# Fitting a nanobody to a helical face of a Werner-like helicase

A helical surface that mixes hydrocarbon with charged and hydrogen-bonding groups poses a double problem: a binder must cover the nonpolar patches without leaving buried polar groups unpaired. A nanobody (VHH) faced such a surface on Werner syndrome ATP-dependent helicase-like isoform X2 from Orbicella faveolata.

Target sequence, possibly a single domain: MPAATQHKPVIDKKELELQGSLYSTLMRLRTELSHSLDCPPYMIATNKILLDIAKHRPTTTGSLLKVDGVSERQCERFGEQLVNCVATFCKENELDADMFKDQTDSGNATDTKVIFSVL

Starting nanobody: QVQLVESGGGLAKPGGSLRLSCVATGTIFKLLFMGWYRQAPGKDRELVAEINNDGTTFYADSVKGRFTISRDDAKNAVYLQMSDLKSEDTAVYYCNILAIVEVDDDLDLGLYWGQGTRVTVSS

Predicted complex (target, then binder):
């Protein structure tokens, strides 16, 4: 019974802190876009969407559309600014980008491979 | 579970001051980001001020020089000192935090909102 076979994925504390830093950077970007484009912040992205962007780190408008709740219109209007911000942050901090789960689980809850649900 | 409780709202006259407090309770490993938002009648919720775990702050242009955000990590608390209040500051103010929380035996990010505290500024 080798308990050393801990297969459970472990999120590094440093990784979580970097996700938080990216979230804060995206919050500032949203404020700047809201002001400069004279549009409500929610039309750019909700806080939930910004957190999911910080976790998945999309660097293309195509990968941004994979973030739950992002519409094609949001992506068309604001996508380049959002993904450029993410790409710059990831490059400066040597972070992996475009961290999306394989879609092989058709969304069935009994076979969902969500990193945090394993933890 | 994490819960946020805001307090310190109330009625103020133009030029007056109020201090908002937000205290977080629960299984919090580390507070990363804390902020204050507000929602005026008929308007969308907007960012007022934010403070990171390194103490870096950001303020909406409409409140710069009048509001000061601060944090007390020993109390898991964030504060908003509001000075030189104006009628346009009338809103429900919400505390929002991003934290590393304990879920079972692991860590995760959680995003939490308070229930809000009302600020009314009228002459």
């Amino acid at each position: 019974m080798p308990a050393a076979t801990q297969h459970k994925p472990v999120i590094d504390k440093k990784e979580l802190e970097l996700q938080g830093s990216l979230y804060s950077t995206l919050m500032r970007l949203r404020t700047e876009l809201s002001h400069s484009l004279d549009c409500p912040p929610y039309m750019i992205a909700t806080n939930k969407i910004l957190l999911d962007i910080a976790k998945h780190r999309p660097t293309t408008t195509g990968s941004l559309l994979k973030v739950d709740g992002v519409s094609e219109r949001q992506c068309e209007r604001f996508g380049e600014q959002l993904v450029n911000c993410v790409a710059t942050f990831c490059k400066e901090n040597e972070l992996d980008a475009d961290m999306f789960k394989d879609q092989t689980d058709s969304g069935n809850a009994t076979d969902t491979k969500v990193i945090f649900s394993v933890l | 579970q994490v819960q946020l409780v805001e307090s310190g709202g109330g009625l103020a006259k133009p030029g007056g001051s109020l201090r908002l407090s937000c205290v977080a309770t629960g299984t919090i490993f580390k507070l990363l980001f804390m902020g204050w938002y507000r929602q005026a009648p008929g308007k969308d919720r907007e960012l007022v001020a934010e403070i990171n775990n390194d103490g870096t702050t950001f303020y909406a242009d409409s409140v710069k020089g009048r509001f000061t955000i601060s944090r007390d990590d020993a109390k898991n608390a964030v504060y908003l000192q509001m000075s030189d209040l104006k009628s346009e500051d009338t809103a429900v103010y919400y505390c929002n935090i991003l934290a590393i929380v304990e879920v079972d035996d692991d860590l995760d990010l959680g995003l939490y909102w308070g229930q809000g505290t009302r600020v009314t500024v009228s002459s």

All structures and binding effects were predicted computationally, and none was measured. Each design was made from and compared with the best so far, called the parent. Numbering is sequential along each chain and follows no antibody scheme.

## L109Y

Binder L109, in CDR3, lay against target L16, Q19, L51 and K55. Tyrosine here was predicted to weaken binding greatly. No reliable pose emerged, so the cause is uncertain, but the ring may have been too bulky.

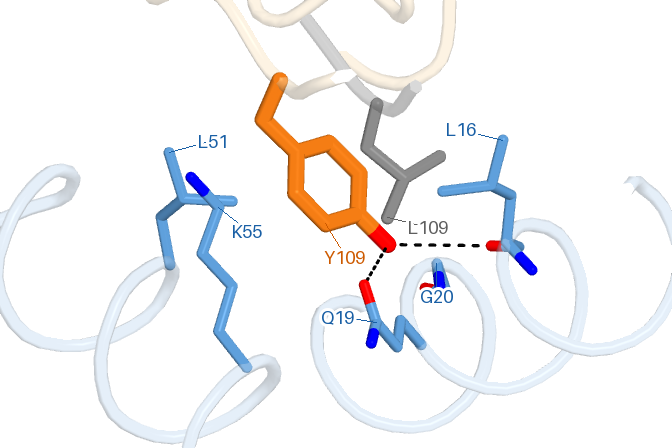
L109Y near target L16, Q19, L51 and K55, with the old side chain gray, the new orange and target residues blue. Here and below, any dashes link polar atoms that lie close in one sampled model; the text follows the consensus of the predictions, so the two can differ.

## N52E and D108Y

In CDR2, N52 hydrogen-bonded to target S24, while D108 in CDR3 grazed target L16 and K55. Substituting both left predicted affinity about the same. E52 rested on S24 and formed a salt bridge with target R28, perhaps offsetting the lost hydrogen bond. Y108 only brushed L16.

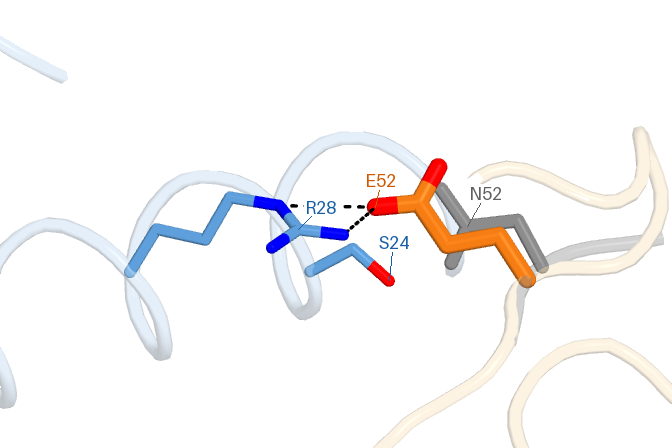
N52E with target S24 and R28.

## D106N

This substitution neutralized a CDR3 aspartate that barely reached target K8. Predicted binding was essentially unchanged. Asparagine made the same marginal contact, suggesting that the charge had contributed little.

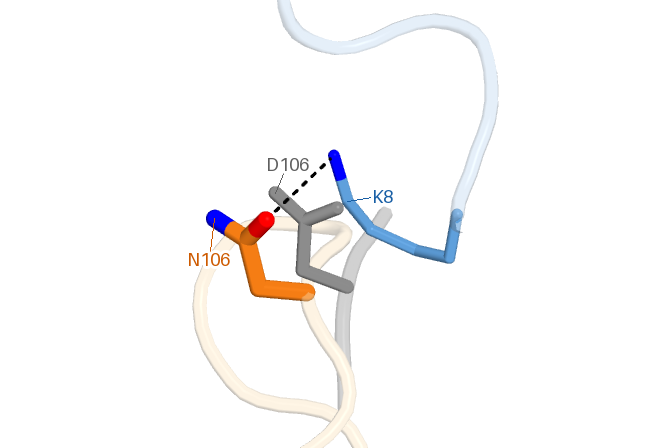
D106N near target K8, with the old binder superposed on the new pose.

## I100Y

Tyrosine replaced I100, a CDR3 residue resting on target L16. The design was predicted to bind more weakly. Y100 kept that contact and hydrogen-bonded to target Q19, and binder L32 met target G20, but the pose shifted. Accommodating the ring may have cost more than the new contacts returned.

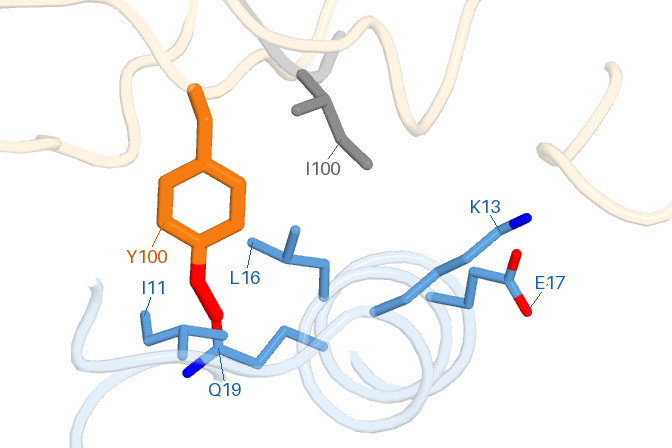
I100Y among target I11, K13, L16, E17 and Q19.

## L98F

L98 in CDR3 sat against target Y23 and L51. Exchanging it for phenylalanine brought a large predicted loss. The complex could not be modelled with confidence; possibly the rigid ring needed more room than this site offered.

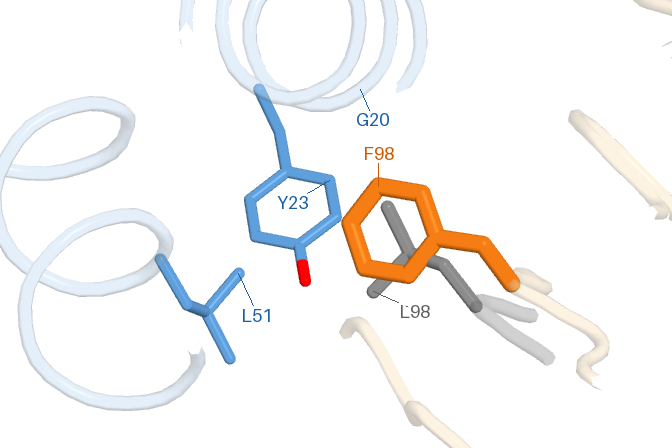
L98F with target G20, Y23 and L51.

## L32K and L109F

Lysine replaced CDR1 residue L32, which skimmed target L16, E17 and G20, and phenylalanine replaced L109 against target L16, Q19, L51 and K55. Together they were expected to reduce affinity sharply, and no dependable pose was found. The resemblance to L109Y suggested trouble with the ring, although lysine may have contributed.

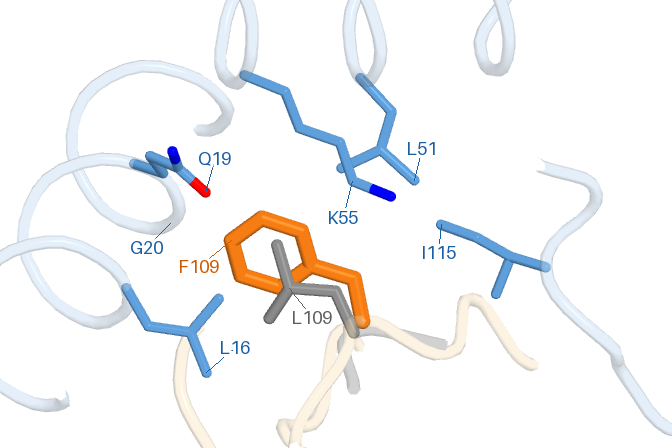
L109F among target L16, Q19, G20, L51 and K55.

## L32Q

Binder L32, in light contact with target L16, E17 and G20, next became glutamine. This was predicted to strengthen binding, and the design became the parent. Q32 hydrogen-bonded to the backbone of E17, and binder I100 gained contact with the same residue. An amide probably suited the exposed backbone near glycine better than leucine, whose side chain cannot hydrogen-bond.

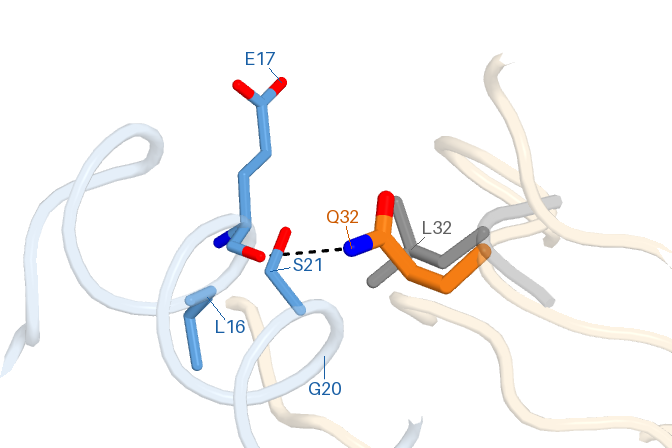
L32Q with target L16, E17, G20 and S21.

## F58N

In the new parent, CDR2 residue F58 leaned on target T31. Asparagine made no appreciable difference to predicted affinity. It held no persistent target contact, so the ring's contribution had probably been small.

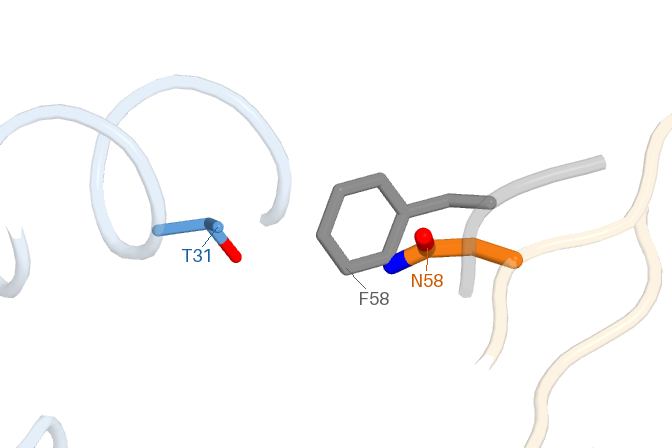
F58N beside target T31.

## N52T

Threonine replaced binder N52, the hydrogen-bond partner of target S24. The design was predicted to bind about as tightly as the parent. T52 scarcely reached S24, but binder E50 regained a salt bridge to target R28 seen in the starting design, possibly compensating.

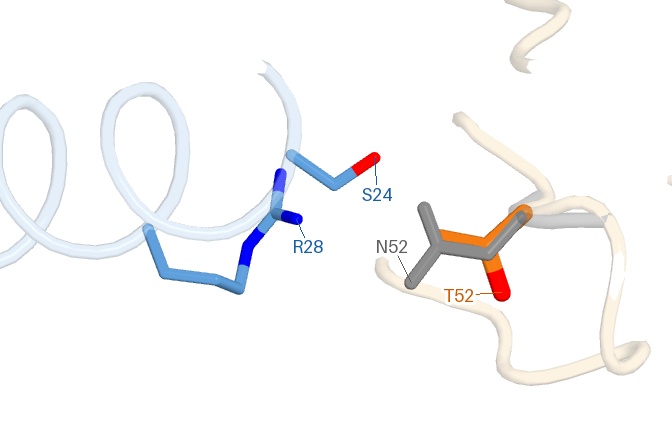
N52T with target S24 and R28.

## D54R and L98V

D54 in CDR2 had no lasting target contact, whereas binder L98 touched target G20, Y23 and L51. The paired substitutions gave a predicted gain, and both were carried forward. R54 remained unengaged, and V98 retained only Y23. Binder L107 and L111 gained packing on target L16 and L51, respectively, while Q32 and I100 lost their contacts with target E17. The smaller valine may have let CDR3 settle differently, but its effect was not separated from the charge reversal.

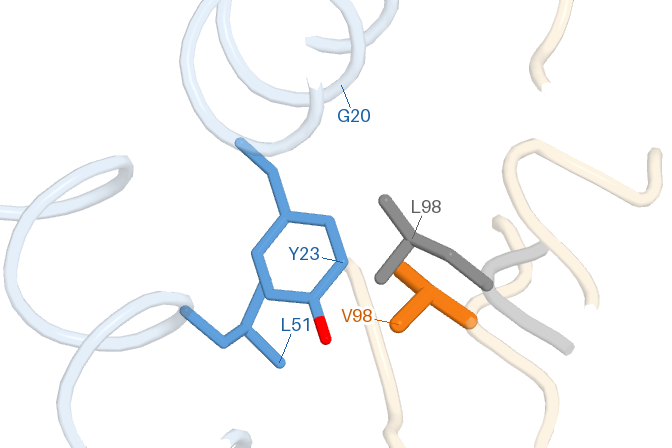
L98V with target G20, Y23 and L51.

## D105P

Proline replaced D105, a CDR3 residue grazing target I11. The predicted effect was neutral. P105 had no stable contact, and framework residue D44 lost its hydrogen bond and packing with target Y42. Neither contact site appeared essential.

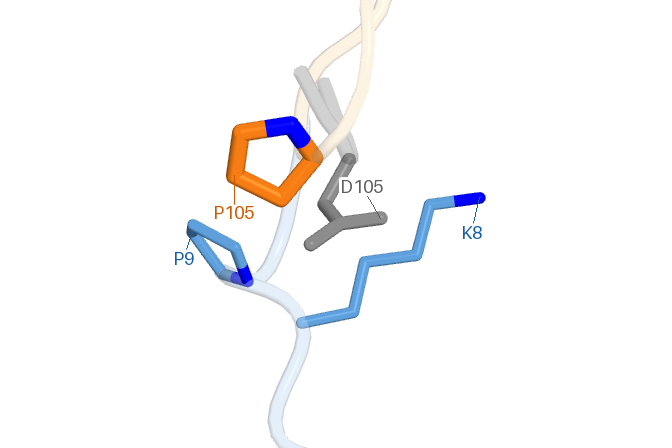
D105P near target K8 and P9, with the old binder superposed on the new pose.

## N52F and N53E

These CDR2 substitutions replaced N52, hydrogen-bonded to target S24, and N53, lightly touching target E17, G20 and S21. A predicted loss followed. F52 lay on target S24 and M27, E53 found no steady partner, and binder F33 lost contact with S24, although packing grew elsewhere. Competition between the rings or repulsion between E53 and target E17 could have been responsible.

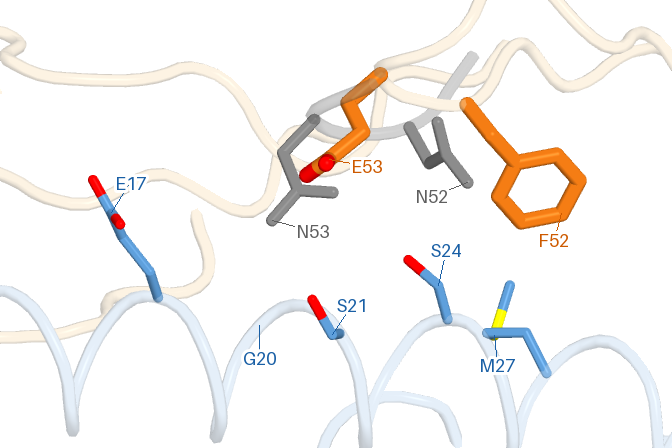
N52F and N53E with target E17, G20, S21, S24 and M27.

## L107V and L109I

In CDR3, L107 contacted target I11, K13 and L16, while L109 touched target Q19 and L51 and hydrogen-bonded through its backbone to K55. With both substituted, expected affinity stayed level. V107 kept only L16, whereas I109 preserved its predecessor's contacts and added L16. Branched aliphatic replacements seemed tolerable, at least together.

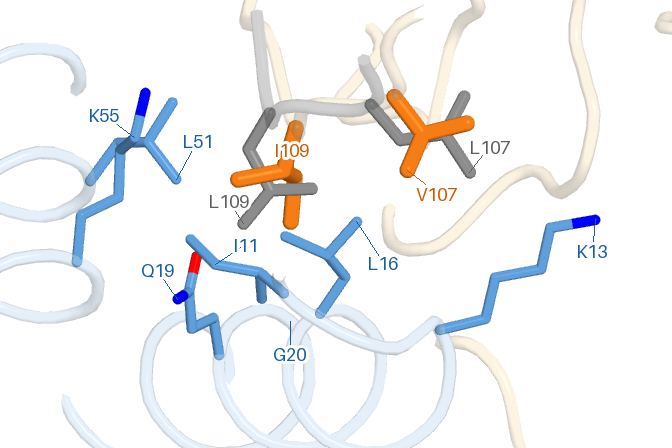
L107V and L109I with target I11, K13, L16, Q19, L51 and K55.

## L111I

CDR3 residue L111, resting on target N47 and L51, was exchanged for its isomer. The design was predicted to bind far more weakly. I111 touched target Y23 and L51 but left N47. Binder N96 lost its hydrogen bond to N47, and binder D44 parted from target Y42. Branching closer to the backbone probably disturbed the neighboring polar contacts.

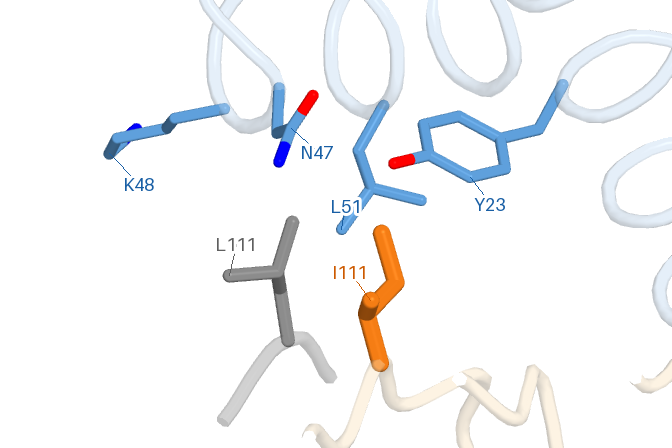
L111I with target Y23, N47, K48 and L51.

## E50I

E50 in CDR2 formed a salt bridge with target R28. Isoleucine was expected to reduce affinity substantially. It merely brushed target M27, and binder L107 lost contact with target K13. Removing the arginine's countercharge was the likeliest cause.

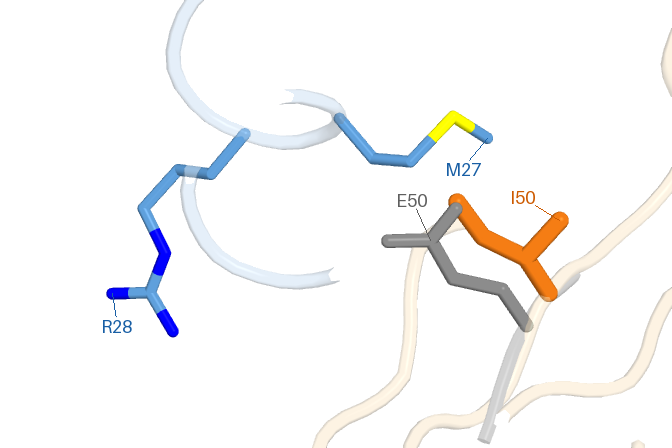
E50I with target M27 and R28.

## L109T

Threonine replaced binder L109, which contacted target Q19, L51 and K55. The substitution was predicted to weaken binding. T109 kept L51 and the backbone hydrogen bond to K55 but lost Q19. Elsewhere, binder Q32 gained a hydrogen bond to the target L16 backbone, while D44 lost its bond to target Y42. A short, polar side chain presumably filled this site less well.

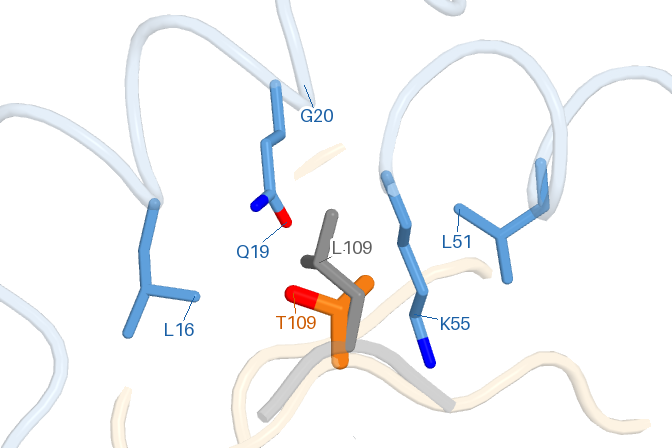
L109T among target L16, Q19, G20, L51 and K55.

## V98A and D106P

Within CDR3, V98 lay against target Y23 and D106 skimmed target I11. Changing both produced a predicted loss. A98 still met Y23 and P106 grazed target P9, but binder L111 lost target L51 and D44 lost target Y42. Alanine may have been too small to support nearby packing, or proline may have distorted the loop.

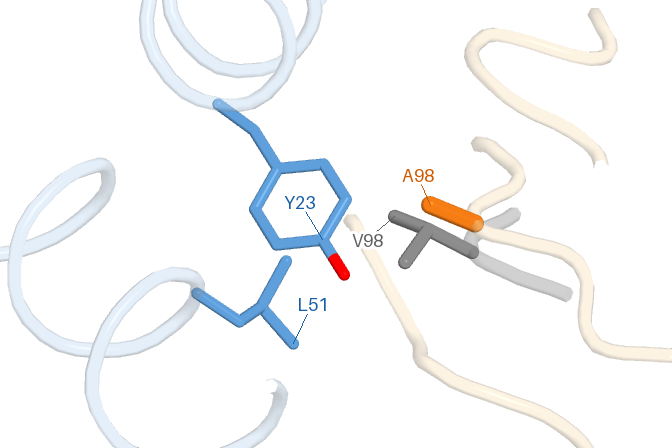
V98A with target Y23 and L51.

## F33H

Histidine replaced F33, a CDR1 residue lying across target Y23, S24 and M27. The design was predicted to bind more tightly and was retained. H33 preserved that packing and hydrogen-bonded to S24, as binder N52 gave up its own bond there. Binder Q32 and I100 gained contact with target G20 and E17, respectively. Imidazole probably suited this mixed patch by combining a flat face with a polar edge.

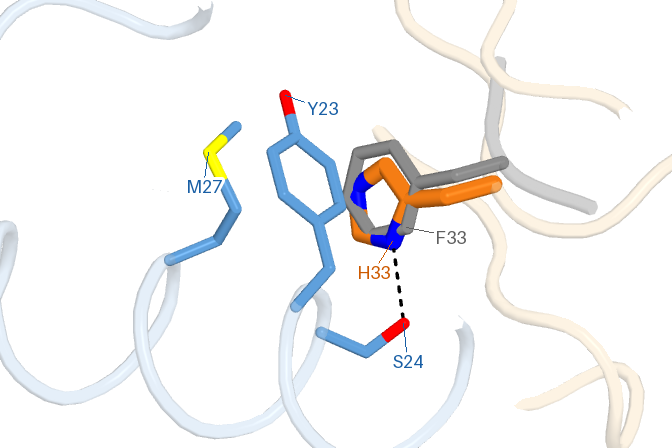
F33H with target Y23, S24 and M27.

## L32Q, F33H, D54R and L98V together

The best design carried these four substitutions and was predicted to bind much more tightly than the starting nanobody, with a confidently modelled interface.

Final nanobody: QVQLVESGGGLAKPGGSLRLSCVATGTIFKLQHMGWYRQAPGKDRELVAEINNRGTTFYADSVKGRFTISRDDAKNAVYLQMSDLKSEDTAVYYCNIVAIVEVDDDLDLGLYWGQGTRVTVSS

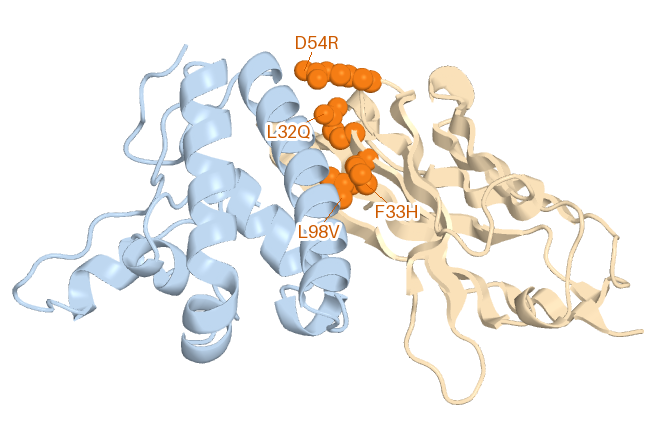
The final complex, with the target pale blue, the binder pale orange and substituted side chains as orange spheres.

## What the target asked of a binder

The predictions favored aliphatic CDR3 side chains at 98, 100, 107, 109 and 111, covering target L16, Y23 and L51. Shape mattered: valine at 98 (tested only with R54), isoleucine at 100, leucine or possibly isoleucine at 109, and leucine at 111. They disfavored aromatic rings at 98, 100 and 109, threonine at 109, isoleucine at 111, and the pairs V98A with D106P and N52F with N53E.

Around this core, the models preferred polar partners: glutamine at binder position 32 near target E17 and G20, and histidine at 33 over target S24. Glutamate at 50 was strongly preferred to isoleucine, although its salt bridge to target R28 came and went and was not among the final contacts. Binder K30 and D108 paired with target E17 and K55, and binder Y37 and N96 hydrogen-bonded to target N47, but none was tested alone. Binder positions 58, 105 and 106 accepted single substitutions with little predicted effect.